# Editing a minibinder against a lipocalin-like protein

The target is a lipocalin-like domain-containing protein from Allomuricauda.

Target sequence: MKKISWALALLIMVTFAACSSDDGPASQNRNMKYELTGNYSGEITVIYSDEGGNQQIAETSSLPWSKSVTIDGDVPVVVLGVGNSVTNPGNEGETTVLKIYSGKRVVEESSVTAISDGYMNFSITYEFD

Starting binder: QKMKYIDLGPYFQFSEDKKGNIYLSLLGPNGEILKEEKFTDENFDESLDELIEKEDKKFREKMREMFKQNKEQIEKRRKR

Co-folded model of the target and the binder:
């Protein structure tokens, strides 16, 4: 995984963002929303990027679930991931749909289907321009 | 309570890169990446051995099953 040790890439992103005022602000909208939908019936462990790009962990037993986060300008990538809980997994064949919004636009979308014993695990990422 | 174990707990994470390659990350209790390996059909067993140091047949079977399911969904999505 590319950790913050890529400081060179972060410096390039900061410089570019300072110069892009004439390109239309919607392409760099950092008001993000993470959204889970689907029919998974168990408890979901959610992993998502906070404002500073650090991964946070939440739990939900209710879909839909969402979380809005304004991402700091020096953060190059965000993640949204799901996994079954240890104690209350769902059922084989149930799905969870993962979406990342930038403003009102869906910029990443995928799904995961639970296997035997209701286990599921997947994540998606979005890299800012 | 957050788990630090690498068995069947929730603190691992399958993902894909921009080219559709599948990775598995083992996460610490605060979501930090402890280890990460690229997985393919050909290297599954070797890559899983790099992530875990103990043989657990049940864990390996579940990881293989999840890997196959995620791979199928990635392939279907990228054929659009």
């Amino acid at each position: 995984m590319k950790k913050i040790s890529w400081a060179l890439a972060l410096l390039i992103m900061v410089t570019f963002a300072a110069c892009s005022s004439d390109d239309g602000p919607a392409s760099q909208n950092r008001n993000m929303k993470y959204e889970l939908t689907g029919n998974y019936s168990g408890e979901i462990t959610v992993i998502y990027s906070d404002e500073g790009g650090n991964q946070q962990i939440a739990e939900t037993s209710s879909l839909p679930w969402s979380k809005s986060v304004t991402i700091d300008g020096d953060v190059p990538v965000v993640v949204l991931g799901v996994g079954n809980s240890v104690t209350n997994p769902g059922n084989e064949g149930e799905t969870t749909v993962l979406k990342i919004y930038s403003g009102k636009r869906v910029v990443e979308e995928s799904s995961v289907t639970a296997i035997s014993d209701g286990y599921m695990n997947f994540s998606i990422t979005y890299e800012f321009d | 309570q957050k788990m630090k174990y690498i068995d069947l707990g929730p603190y691992f994470q399958f993902s894909e890169d921009k080219k559709g390659n599948i990775y598995l990350s083992l996460l610490g209790p605060n979501g930090e990446i402890l280890k990460e390996e690229k997985f393919t059909d050909e290297n599954f067993d070797e890559s899983l051995d790099e992530l875990i140091e103990k043989e657990d047949k049940k864990f390996r079977e579940k990881m293989r099953e999840m890997f196959k399911q995620n791979k199928e969904q990635i392939e279907k999505r990228r054929k659009r």

Every structure and binding effect described here is a computed prediction; nothing has been measured.

## Trial 1: F12S

F12S, in the binder's first strand, brings a large predicted loss against the starting design, our first incumbent. Phe12 lies against target Asn121 and hydrogen-bonds to it through the backbone. With serine, the binder cannot be placed reliably. Serine could make the same backbone bond, so the missing ring is the likely problem.

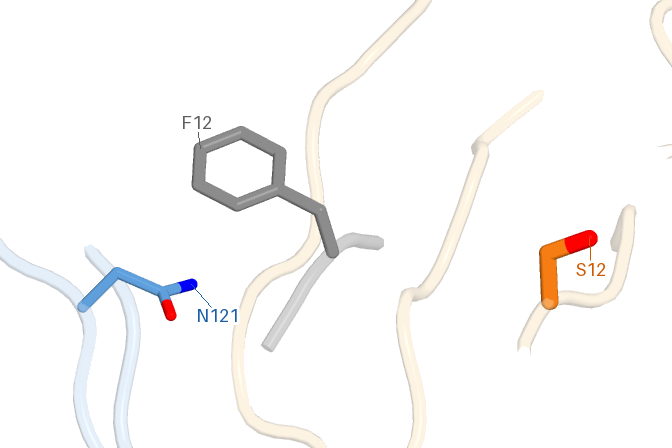
F12S near target Asn121, overlaid on the earlier pose, with the old side chain gray, the new one orange and the target blue. Each close-up shows one of several predicted models, with close polar atoms joined by dashes; a bond that most other predictions lack is treated as absent in the text.

## Trial 2: M3F

The loop edit M3F ranks higher and is carried forward. Neither side chain holds a lasting contact with the target, but the binder repositions. Its Gln13 gains hydrogen bonds to target Asn121 and the Phe122 backbone, and its Gln73 bonds to the backbone of target Ser111, while its Arg77 releases target Ser110. The benefit appears indirect.

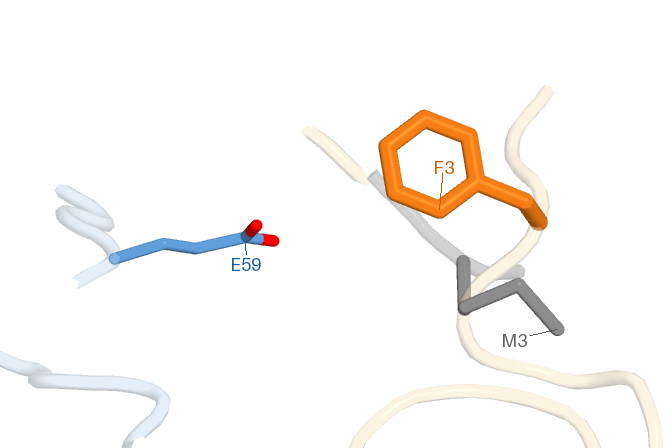
M3F with target Glu59, the old binder overlaid on the new pose.

## Trial 3: P10L, Q69H and K76E

Together, P10L, Q69H and K76E have a negative predicted effect. Binder positions 10, in a loop, and 76, in the second helix, have no stable target partner before or after. On that helix, His69 keeps glutamine's bond to the backbone of target Thr113 and adds packing against Thr113 and Ile115. These contacts don't explain the loss.

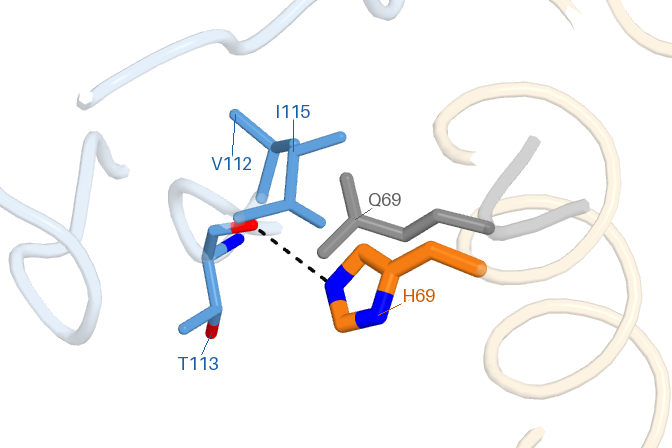
Q69H beside target Val112, Thr113 and Ile115.

## Trial 4: Y11P, Q13P and Q69R

Combining Y11P, Q13P and Q69R ranks far lower than the incumbent. Binder Tyr11 normally covers target Thr45 and Ile57 and bonds to Glu59, while binder Gln13 and Gln69 supply the hydrogen bonds described above. The variant has no dependable placement. Proline lacks a backbone NH and could disrupt the first strand, though Arg69 may share the blame.

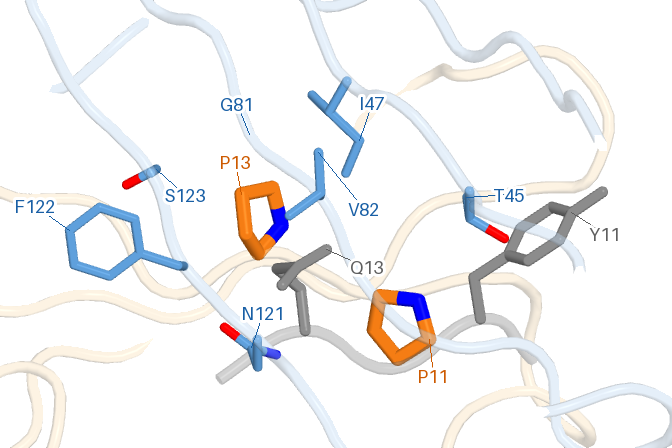
Q13P and Y11P with target Thr45, Ile47, Gly81, Val82 and Asn121 through Ser123.

## Trial 5: Y11H, F14Q and L27Q

The strand edits Y11H, F14Q and L27Q produce a large predicted loss. In the binder, His11 loses tyrosine's contacts, Gln14 retains backbone bonding but stops resting on target Asn121, and Gln27 trades packing against target Ile47 for a hydrogen bond to Gln55. Polar groups may be poor replacements for hydrophobic cover here, but no single edit is isolated.

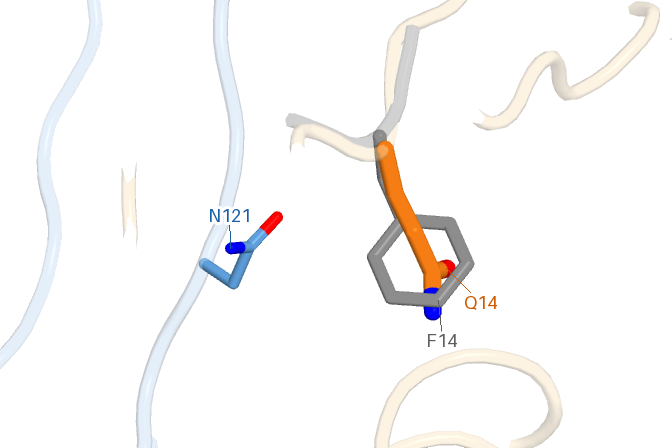
F14Q near target Asn121, with the old binder overlaid on the new pose.

## Trial 6: Q69H

Alone, Q69H ranks far lower. Histidine again keeps the bond to target Thr113 and settles against Thr113 and Ile115. The binder moves, gaining some contacts while its Gln13 and Gln73 lose their interactions with target Phe122. The ring may favor a poorer alignment, although that leaves the milder loss in trial 3 unexplained.

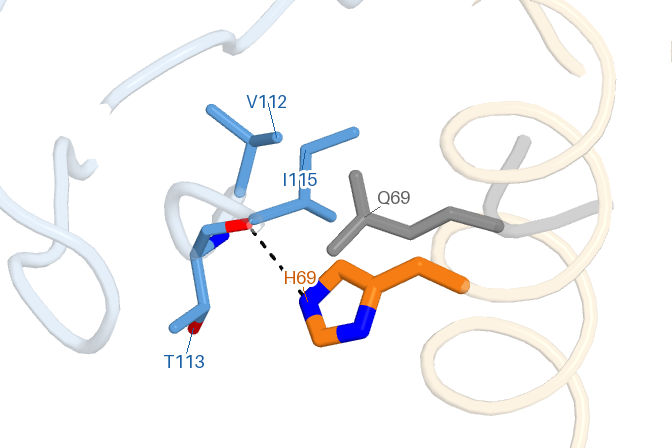
Q69H with target Val112, Thr113 and Ile115.

## Trial 7: G31P

The predicted effect of the loop edit G31P is strongly negative. Binder Gly31 makes a backbone hydrogen bond to target Gln55; proline leans on Asn54 and Gln55 without it. Binder Gln13 also loses its bonds to target Asn121 and Phe122. Proline's constrained backbone probably suits this loop poorly.

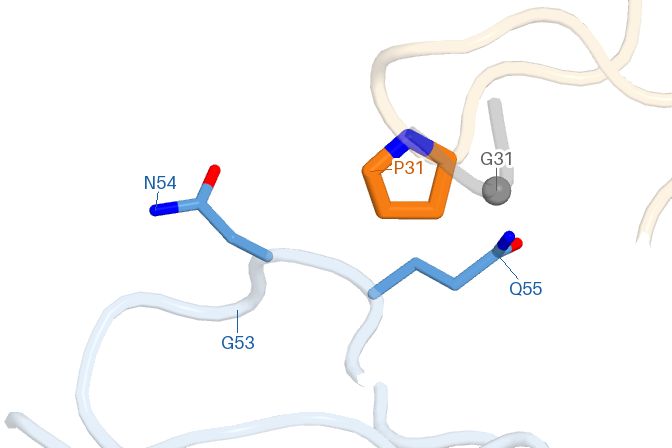
G31P near target Gly53, Asn54 and Gln55, with the old binder overlaid on the new pose.

## Trial 8: K58R

K58R, in the second helix, gives a predicted loss. Lysine has no regular target partner, whereas arginine forms a salt bridge with target Asp117, and binder Glu65 gains a bond to target Ser116. The contacts look favorable and don't account for the result.

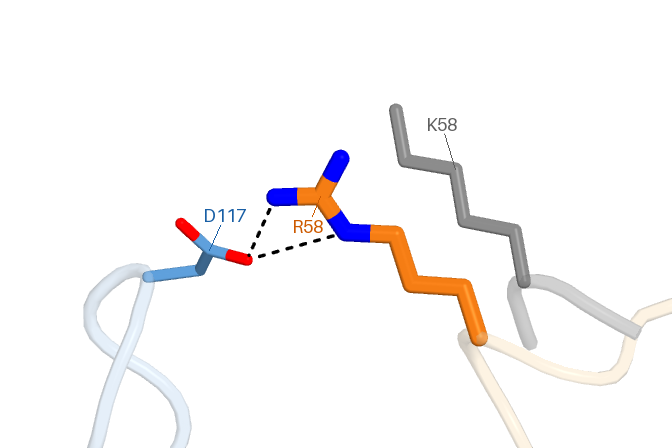
K58R beside target Asp117.

## Trial 9: L8D, E55D and I74V

L8D, E55D and I74V deliver a predicted gain, and all three enter the incumbent. In the binder's loops, Asp8 gives up leucine's contact with target Val86, and position 55 remains unengaged. On the second helix, the smaller Val74 meets target Phe122, which Ile74 was not steadily touching. Binder Phe14 also reaches that ring and pairs backbones with target Ser123. Better seating around Phe122 may outweigh the contacts lost elsewhere, but the credit belongs to the set.

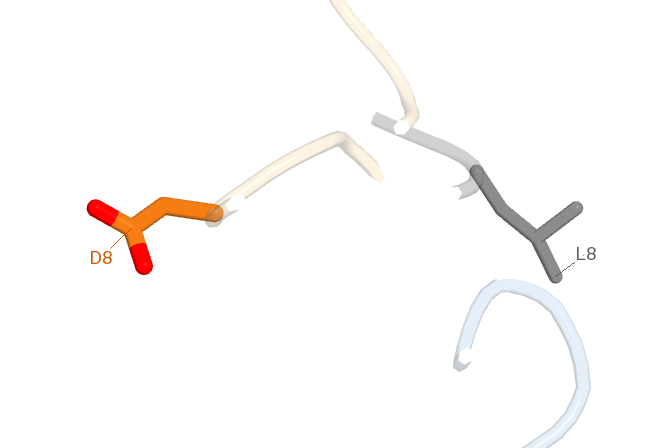
L8D, with the old binder overlaid on the new pose and no target residue near enough to draw.

## Trial 10: I6M

I6M ranks about level with the incumbent and is not kept. This loop isoleucine has no persistent target contact, and methionine only grazes target Val86. Binder Phe12 gains packing against target Asn121, with no evident benefit.

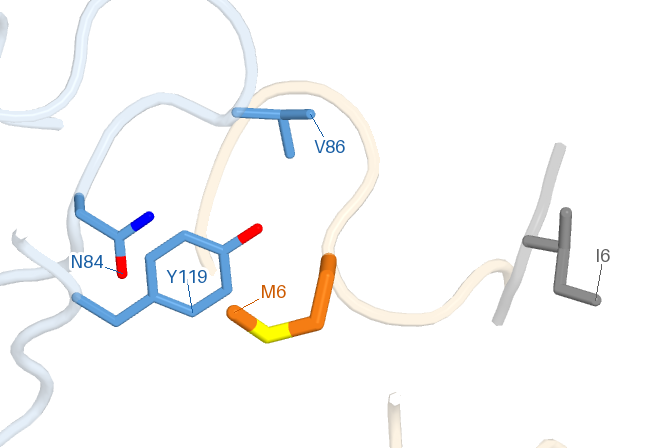
I6M with target Asn84, Val86 and Tyr119, the old binder overlaid on the new pose.

## Trial 11: I6L and G31L

For I6L with G31L, the predicted effect is positive, and both are carried forward. Binder position 6 still has no regular partner. Where Gly31 was only brushing target Gln55, Leu31 nestles against Ile47, Gln55, Gln56 and Ile57 and makes a backbone bond to Gln55. Covering the target's hydrophobic isoleucines is a plausible explanation, though the paired edits leave it unproven.

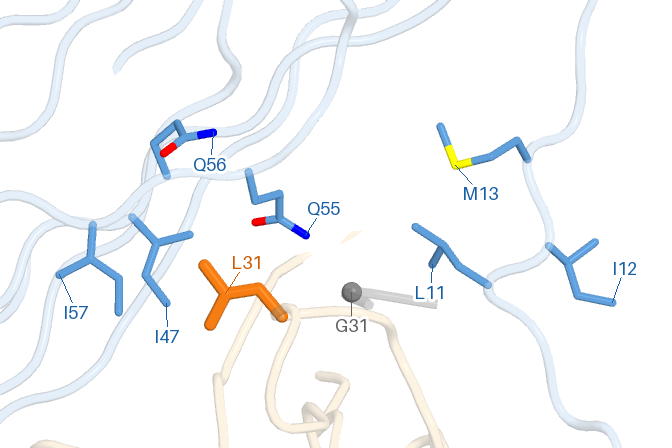
G31L with target residues including Ile47, Gln55, Gln56 and Ile57.

## Trial 12: L31G and Q69H

Pairing L31G with Q69H ranks lower. Glycine gives up leucine's packing and only skims target Gln55 and Ile57. Binder His69 keeps glutamine's contacts with target Thr113 and Ile115 and adds a bond to the Thr113 backbone. Given trial 6, either edit could be responsible.

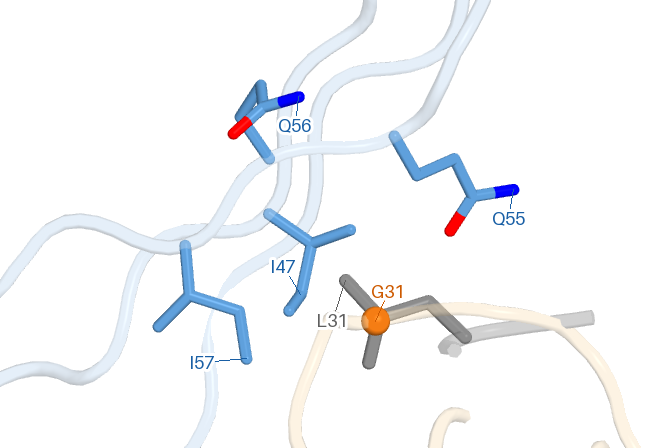
L31G beside target Ile47, Gln55, Gln56 and Ile57.

## Trial 13: L31G, Q69H and E75K

A predicted loss follows from L31G, Q69H and E75K. Binder positions 31 and 69 change contacts as in trial 12, while position 75, on the second helix, engages the target with neither charge. The charge reversal offers no visible rescue.

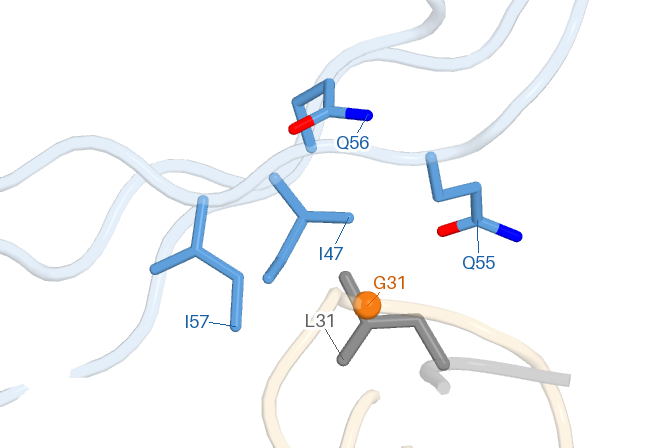
L31G with target Ile47 and Gln55 through Ile57.

## Trial 14: E65A

The helix edit E65A is roughly neutral, so the incumbent stays. Binder Glu65 hydrogen-bonds to target Ser116 but sits near the similarly charged Glu92. Alanine keeps only the contact with target Ile115. Losing the bonds and relieving the repulsion may cancel out.

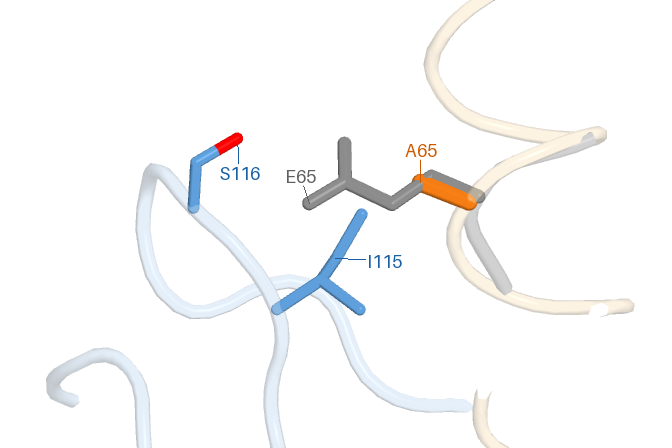
E65A beside target Ile115 and Ser116.

## Trial 15: L31G, Q69H and Q73T

With L31G, Q69H and Q73T, the predicted effect is negative. Binder Gly31 and His69 behave as before. On the second helix, the shorter Thr73 loses glutamine's bonds to target Ser111 and Thr113, lightly touching Ser110 and Ser111. The outcome resembles trial 12, so threonine has no clear added cost.

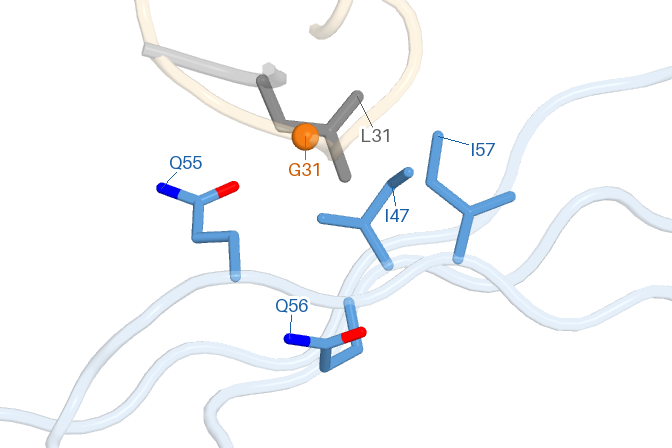
L31G near target Ile47, Gln55, Gln56 and Ile57.

## Trial 16: Q73T

Q73T by itself leaves the ranking essentially unchanged and is not adopted. Hydrogen bonds to target Ser111 and Thr113 give way to faint contact. Those bonds seem to contribute little, perhaps because water satisfies these polar groups about as well.

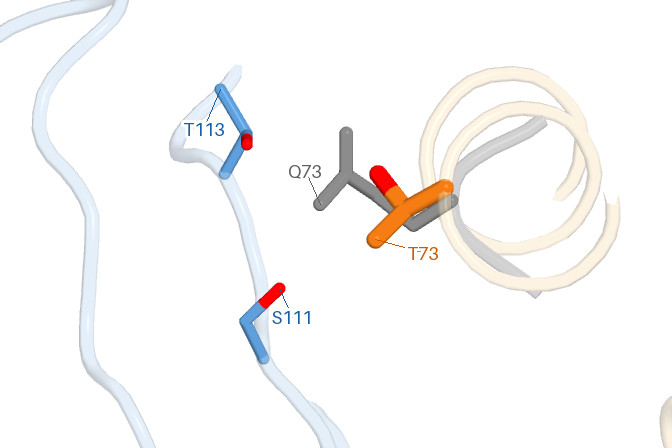
Q73T beside target Ser111 and Thr113.

## Trial 17: L31G and K68E

The variant carrying L31G and K68E ranks lower. Binder Gly31 retains the backbone bond to target Gln55 but loses the surrounding packing, and helix position 68 has no lasting contact either way. Binder Phe14 also slips off target Phe122. This loss without Q69H adds support for leucine at 31, although the charge reversal could matter too.

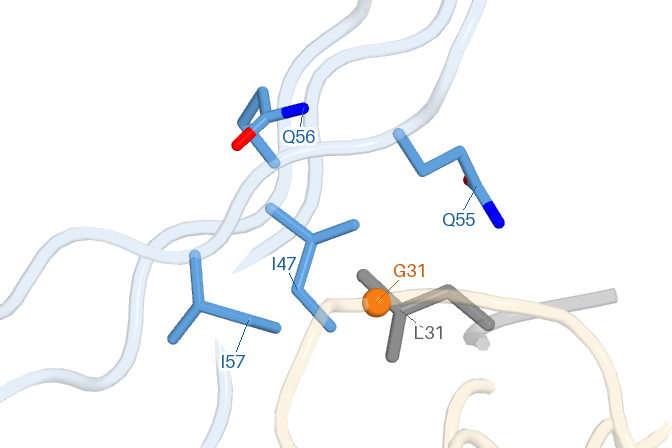
L31G alongside target Ile47, Gln55, Gln56 and Ile57.

## Trial 18: F12Y, E53Q and M66R

F12Y, E53Q and M66R cause a large predicted loss. No reliable complex emerges. In the incumbent, Phe12 rests on target Asn121, loop residue Glu53 has no stable target contact, and helix residue Met66 sits against target Ile115, Tyr119 and Met120. Putting arginine's charge into that largely hydrophobic patch is a likely problem, but tyrosine's added hydroxyl and Gln53 are not tested separately.

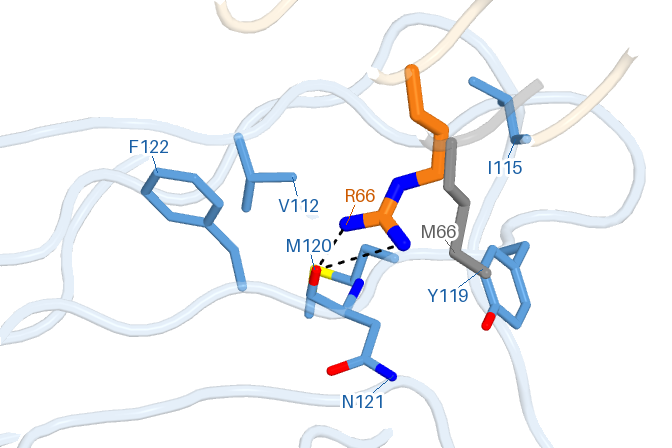
M66R among target Val112, Ile115 and Tyr119 through Phe122.

## The final design

The best design comes from trial 11 and carries M3F, I6L, L8D, G31L, E55D and I74V. It ranks far higher than the start, and its interface is predicted with confidence.

Final binder: QKFKYLDDGPYFQFSEDKKGNIYLSLLGPNLEILKEEKFTDENFDESLDELIEKDDKKFREKMREMFKQNKEQVEKRRKR

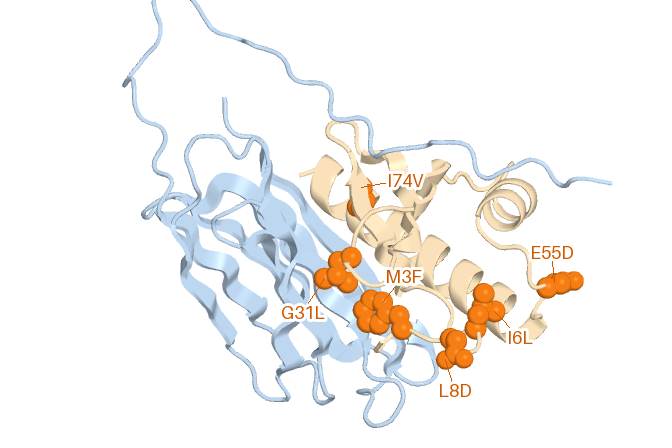
The final complex, with the target pale blue, the binder pale orange and side chains that differ from the start as orange spheres.

## What this target wants from a binder

The predictions favor a binder strand paired with target Asn121 through Ser123. Phe12 has the clearest evidence, since serine there brings a large predicted loss. Beside it, the models support a hydrogen-bonding glutamine at binder position 13 and aromatics at 11 and 14, though these change only in combinations.

They also favor hydrophobic cover on either side: binder Leu31 against target Ile47 and Ile57, Met66 against target Ile115, Tyr119 and Met120, and Val74 against target Phe122. Each of these preferences is inferred from grouped edits. Single edits favor glutamine over histidine at binder position 69, lysine over arginine at 58, and phenylalanine over methionine at 3, while positions 65 and 73 tolerate smaller side chains.

The predictions argue against proline at binder position 31 and, less directly, against prolines in the first strand, polar replacements for its aromatics, and a charge at 66. An added salt bridge or hydrogen bond does not ensure better predicted binding, so each edit is best judged by how the whole binder sits afterward.